Substitutions in a minibinder against holo-[acyl-carrier-protein] synthase

Our target is holo-[acyl-carrier-protein] synthase from Clostridium botulinum, the enzyme that attaches a phosphopantetheine arm to acyl carrier protein. The site we are looking at is mostly helical, with adjoining loops and a little strand, and it mixes hydrophobic, polar and charged side chains.

Here is the target: MIKGIGTDIVEIERIKKAIESNPNFINRFFTEKEIEYFKLRKFNANTISGNFAAKEAVSKALGSGFRGFGLMDIEVLRDELGKPIVNLSDKLYKMFNLDNYNIFISISHSNTDAIAYAIIEVI

And here is our starting binder, 93 residues long: DEARARELLAAVVRVIRKYIRDPEFAEELAGIVRERGRTEPLEDVLLHVLDKLMIARLKTDPDDPEERRRRAAFNAELNRDPAYAEVRRRYYQ

In silico complex, binder last:
């Protein structure tokens, strides 16, 4: 049963400007594991923007009323084949009662935008 | 001081409702202040609101003068209180 669907698009230049204007942007919105991944990608703006869009897409797929959680509650990493994988915090797990769920995400980039799609299935 | 913190959080809710154009988003932010303000320190509640505003601003047309005006007025209103101004200063450092 599909629990939710979400999509997000973000302009890569706006992510660049947010990082430049707020030195805490990365540390406030991304986990340590994501930051380690960004380091391997030399903080490529496409990669950071893709993770940001993916977090937003997942949050939309969870539905409205995201009070009490933030972007750090949604962690986006890559498996050994480069496929995006999503980890949710225990807080989100409890908040949405996600005992059994599958999360599928896709991340794409153009020269100017990062776009992500998320589908949440609850078995 | 508990009474002072509650007064400041109520003032933040009034500013949110006055300057945030999208009523669903304004009520989302006001809900965060009311619910988390019952159990969490003032600073943590304000930082969470600032996170939500930062995220929303990434979707705002930077050339929209009405949005720039509303953001400037919102920031000016919050900066009138030194406690809010200090939290905002630390947020943008």

Every structure and every change in binding here is computed, not measured in a laboratory. Each trial alters the best design so far, which we call the parent sequence.

1. We begin with D51W. In helix 3 of the binder, D51 forms a salt bridge with target R28 and rests against target F29. Compared with the parent sequence, the variant is predicted to be far worse. The model cannot place it reliably, so we have no new contacts to inspect. Presumably the lost charge pair, the bulky ring, or both are responsible.

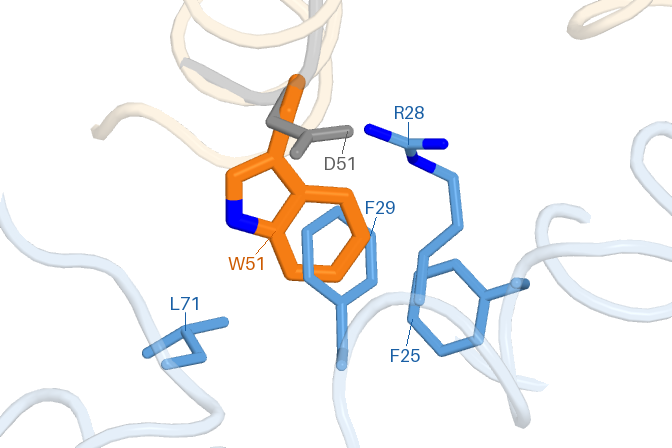
D51W is laid onto the parent's pose, with the old side chain gray, the new one orange, and target F25, R28, F29 and L71 blue. Each close-up shows one of several predicted models, with close polar atoms joined by dashes; only those that persist from model to model count as bonds in the text.

2. One helical turn away, L47D replaces a leucine that leans on target R28. According to the structural model, binding is essentially unaffected. The aspartate only grazes R28, so putting an acid near an arginine does not guarantee a salt bridge. We keep the leucine.

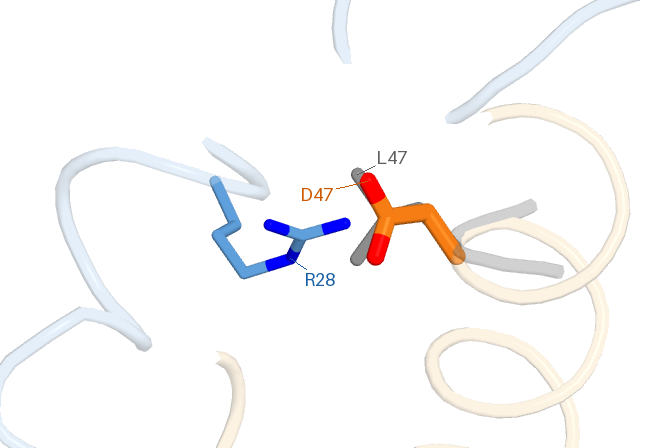
L47D is shown beside target R28.

3. In helix 5, Y91G removes a ring that also lies against target R28. Swapping in glycine is expected to leave about as good a binder. G91 makes a backbone hydrogen bond to target N24, and binder Y92 now contacts R28, which may compensate for the missing ring. The parent sequence stays.

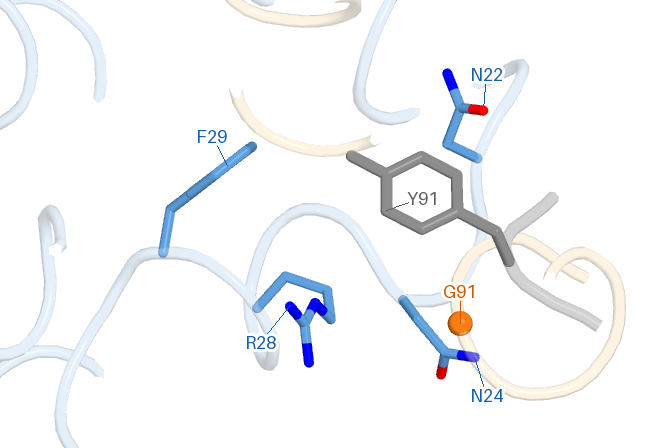
Y91G is shown with target N22, N24, R28 and F29.

4. Now take D51L, at the aspartate that pairs with target R28 and touches F29. For this substitution, predicted binding is far lower, and no dependable pose emerges. Leucine is much closer to aspartate in size than tryptophan is, which suggests that losing the carboxylate matters more than adding bulk.

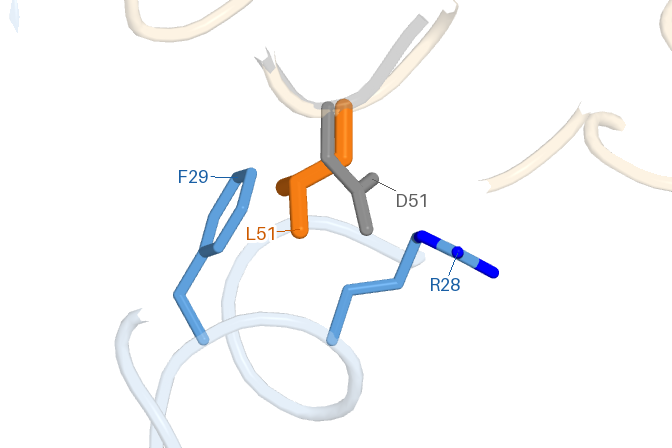
D51L is laid onto the parent's pose near target R28 and F29.

5. D61E lengthens an acidic loop residue that just brushes target R14. The prediction is that this is probably a neutral change, and we leave it behind. Glutamate makes the same glancing contact, so the extra reach seems to buy nothing.

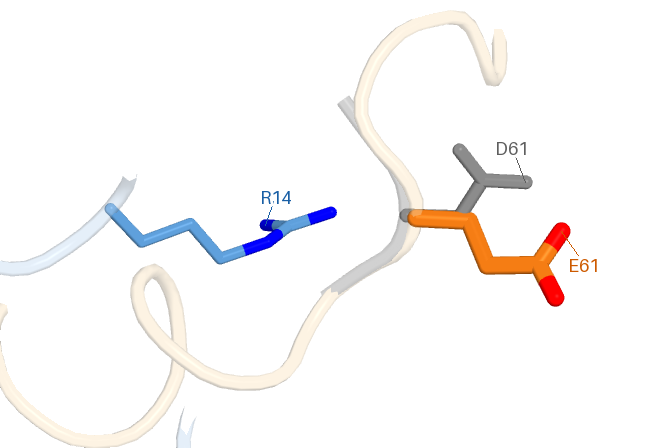
D61E is shown beside target R14.

6. In helix 2, E27W replaces a glutamate that has no consistent contact with the target. The computed result is about equivalent to the parent sequence, which we retain. The tryptophan merely skims target R67, probably too far out to bury much of its ring.

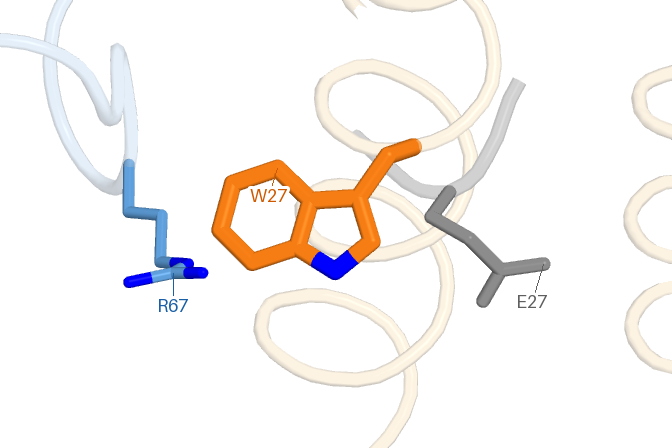
E27W is shown beside target R67.

7. K59V changes a helix 3 lysine that forms a salt bridge with target D8 but also sits near the positive charge of target K60. According to the model, binding decreases. Valine makes only a faint contact with target R14. We can infer that, in this parent sequence, the salt bridge is worth more than relief from the repulsion.

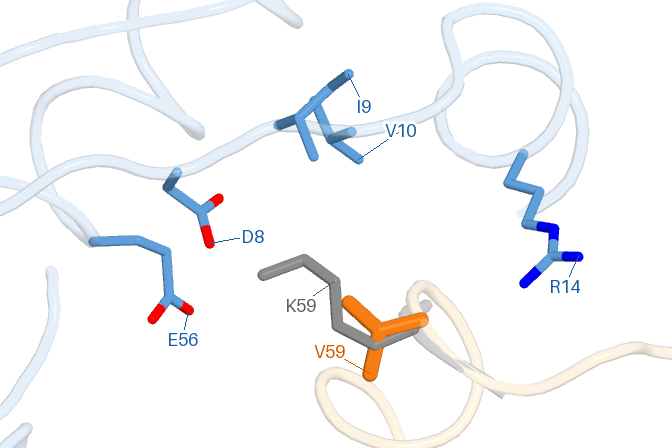
K59V is shown with target D8, I9, V10, R14 and E56.

8. This trial combines D51Q and P62D. D51 engages target R28 and F29, while P62, in a loop, rests on target R14. Swapping in both is expected to give a far weaker binder, and the model settles on no trustworthy arrangement. We cannot separate the two effects, although the result fits the other replacements of D51: glutamine is polar, but it too lacks the charge.

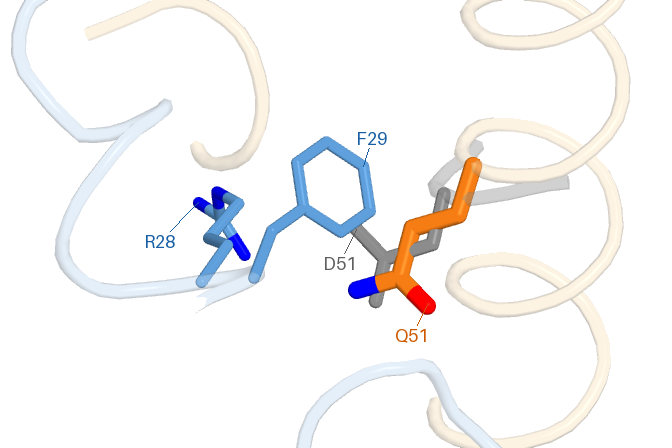
D51Q is shown with target R28 and F29.

9. L47N puts a small amide in place of the leucine lying against target R28. Here, predicted binding is steady, and the parent sequence stands. Asparagine keeps the contact with R28. Taken with L47D, this suggests that the position has little need for a hydrophobic side chain.

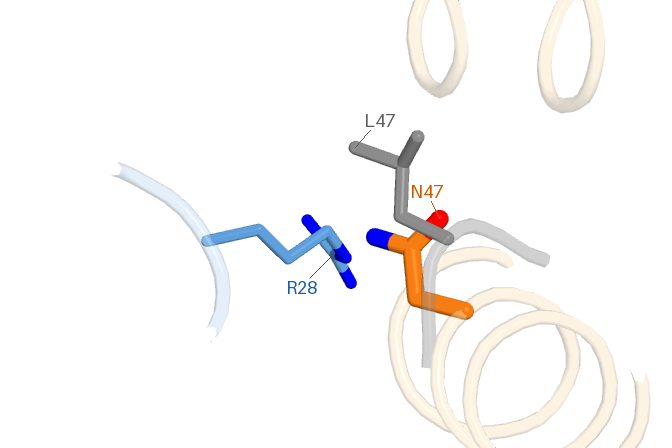
L47N is shown beside target R28.

10. Next door in helix 3, H48M replaces a histidine that lightly touches target G68 and F69. The model marks this as probably a better binder, and H48M enters the parent sequence. Yet the methionine has no persistent contact with the target, so the contacts do not explain the gain.

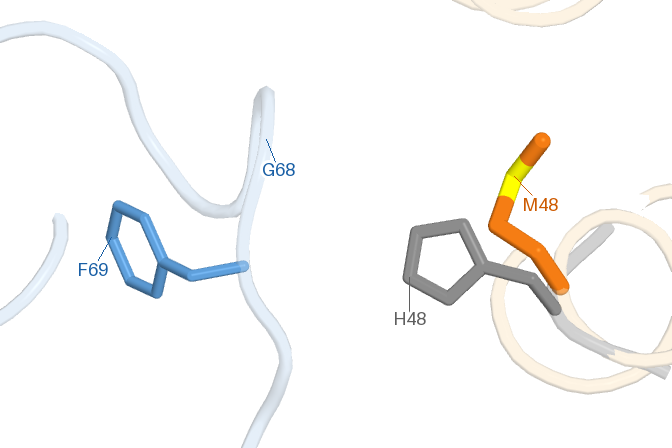
H48M is shown with target G68 and F69.

11. T60W alters the loop after helix 3, where the threonine makes a backbone hydrogen bond to target R14. Against the new parent sequence, the prediction is far worse, with no reliable placement of the binder. A backbone bond depends on the shape of the loop, and a large ring may disturb that shape or crowd the target.

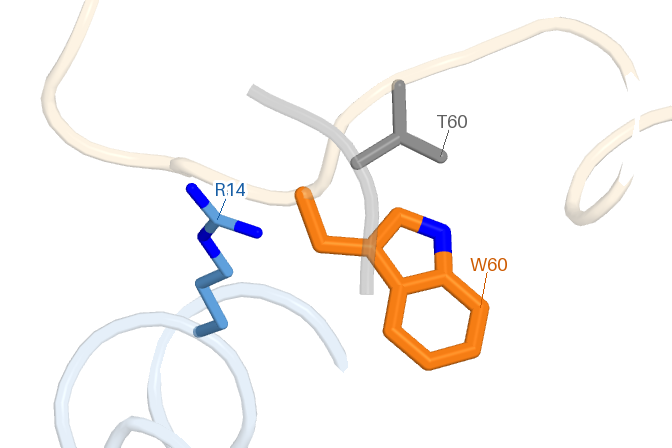
T60W is laid onto the parent's pose near target R14.

12. Y91F removes just the hydroxyl from the tyrosine resting on target R28. According to the structural model, binding decreases greatly, and the pose becomes uncertain. Remember that glycine is tolerated here, although in a parent sequence without H48M. We therefore cannot simply call the hydroxyl essential, and the contacts leave this result unexplained.

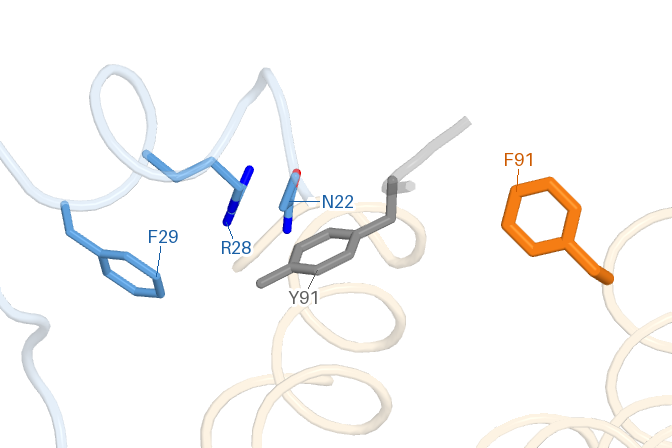
Y91F is laid onto the parent's pose near target N22, R28 and F29.

13. Now consider I32A together with K52E. In helix 2, I32 lies against target R67, and in helix 3, K52 hydrogen-bonds to the backbone of target F66. Swapping in the pair is predicted to make a stronger binder, and we carry both forward. E52 forms a salt bridge with R67, while A32, E52 and the binder's unchanged E28 all pack against F66. Reversing the charge beside an arginine plausibly helps, and alanine may let the target loop settle closer, but neither substitution is tested alone.

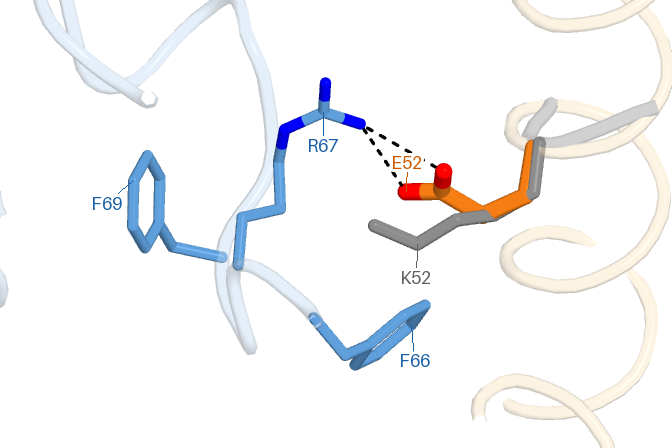
K52E is shown with target F66, R67 and F69.

14. R90P changes a helix 5 residue that makes a backbone hydrogen bond to target N24. For this substitution, modelled binding is lower. Proline scarcely reaches N24, and binder Y91 loses the backbone bond it makes to N24 in this parent sequence. Binder K59 is also no longer close to target K60, but any relief seems insufficient. Proline has no amide hydrogen and restricts the backbone, so it likely distorts the end of the helix.

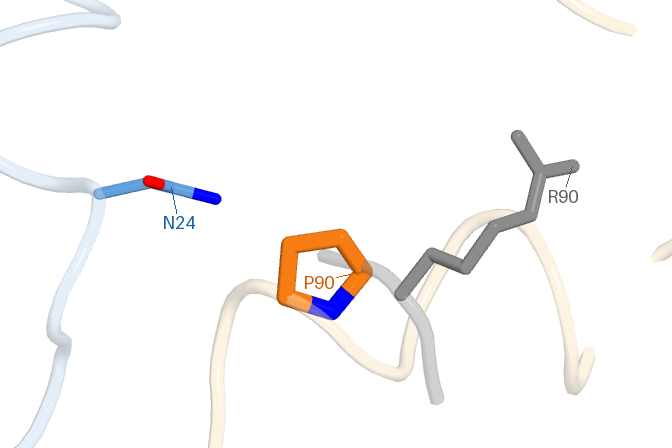
R90P is shown beside target N24.

15. Back in helix 3, M54Q replaces a methionine nestled against target N22, F25 and F29. The computation points to a better binder, so Q54 joins the parent sequence. Glutamine keeps the contacts with both rings and adds a hydrogen bond to N22, and binder M48 now rests on target F66. A side chain of similar length with a polar tip seems to suit this border between aromatic and polar surface.

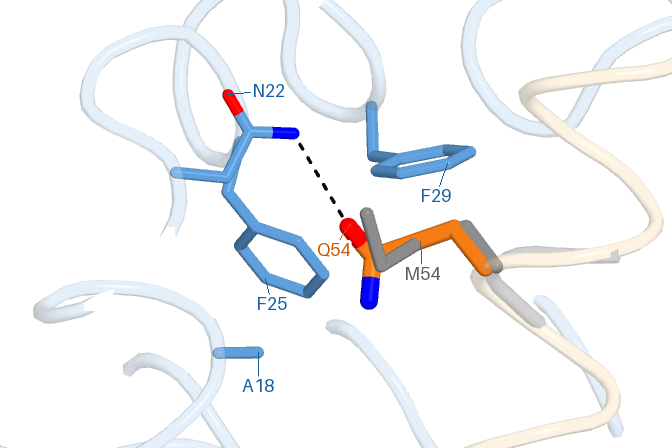
M54Q is shown with target A18, N22, F25 and F29.

16. Here we pair L58M with Y91H. In helix 3, L58 contacts target R14, I15, F25 and F52 and makes a backbone hydrogen bond to R14. Y91 lies on target R28 and has its backbone bond to N24. Relative to the parent sequence, the pair is predicted to be worse. M58 touches R14, I15, A18 and F52, but loses F25 and the hydrogen bond. H91 only brushes N22, N24 and R28, while binder Y92 takes up contact with R28. Either substitution, or both, could account for the decline.

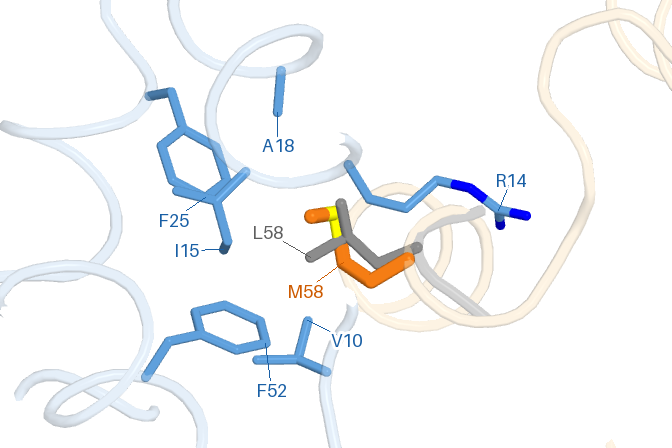
L58M is shown with target V10, R14, I15, A18, F25 and F52.

17. Q93L changes the binder's C-terminal residue, which makes a backbone hydrogen bond to target N24. According to the model, binding decreases. Leucine loses that bond and just grazes target P23. Binder Y92 gains contact with target R28, but Q54 loses its hydrogen bond to target N22. A hydrophobic end may shift the tail and unsettle this polar patch.

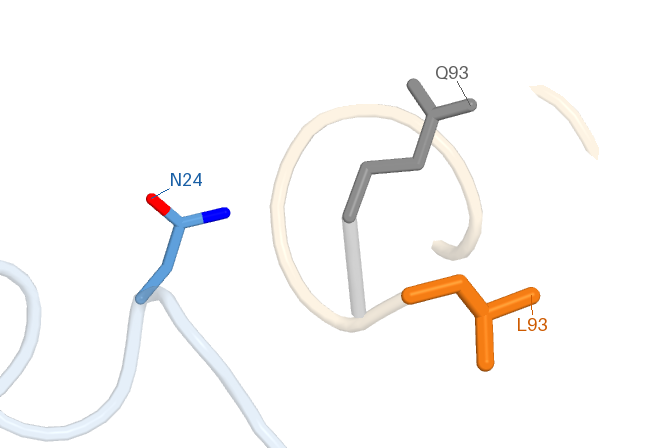
Q93L is shown beside target N24.

The best design overall is the one from trial 15. It carries I32A, H48M, K52E and M54Q, has a confidently modelled interface, and is predicted to bind far better than the starting design.

Here is its sequence: DEARARELLAAVVRVIRKYIRDPEFAEELAGAVRERGRTEPLEDVLLMVLDELQIARLKTDPDDPEERRRRAAFNAELNRDPAYAEVRRRYYQ

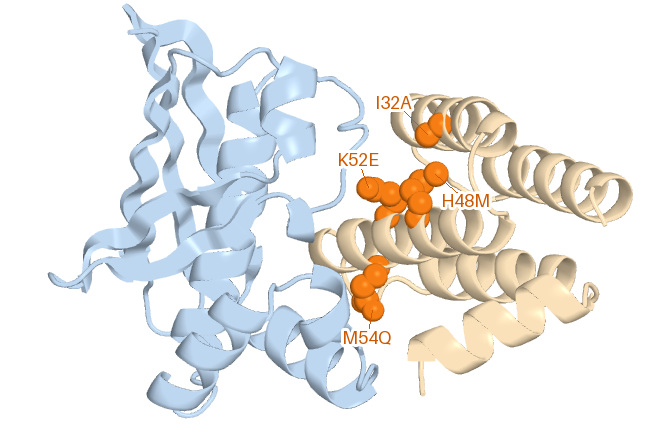
The whole final complex is shown with the target pale blue, the binder pale orange, and the side chains that differ from the start as orange spheres.

So what does this target want from a binder? The predictions favor an interface built around helix 3, with aspartate at position 51 to pair with target R28. Nearby, the hydrophobic I55 and L58 cover target I15, F25, F29, F52 and L71, although I55 is never varied and L58 never alone. At position 54 they favor glutamine, which can lie against aromatic rings while bonding to target N22. Facing target F66 and R67, they favor a small residue at 32 combined with an acid at 52, along with methionine at 48.

At the edges, backbone hydrogen bonds link binder L58 and T60 to target R14, and binder R90, Y91 and Q93 to target N24. Binder positions 27, 47 and 61 tolerate the substitutions tried, with no predicted gain. The predictions argue most strongly against removing the charge at 51, placing tryptophan at 60, or using phenylalanine at 91, a position that follows no simple rule. They also disfavor proline at 90, leucine at 93 and valine at 59, even though the salt bridge from K59 is not among the final design's modelled contacts.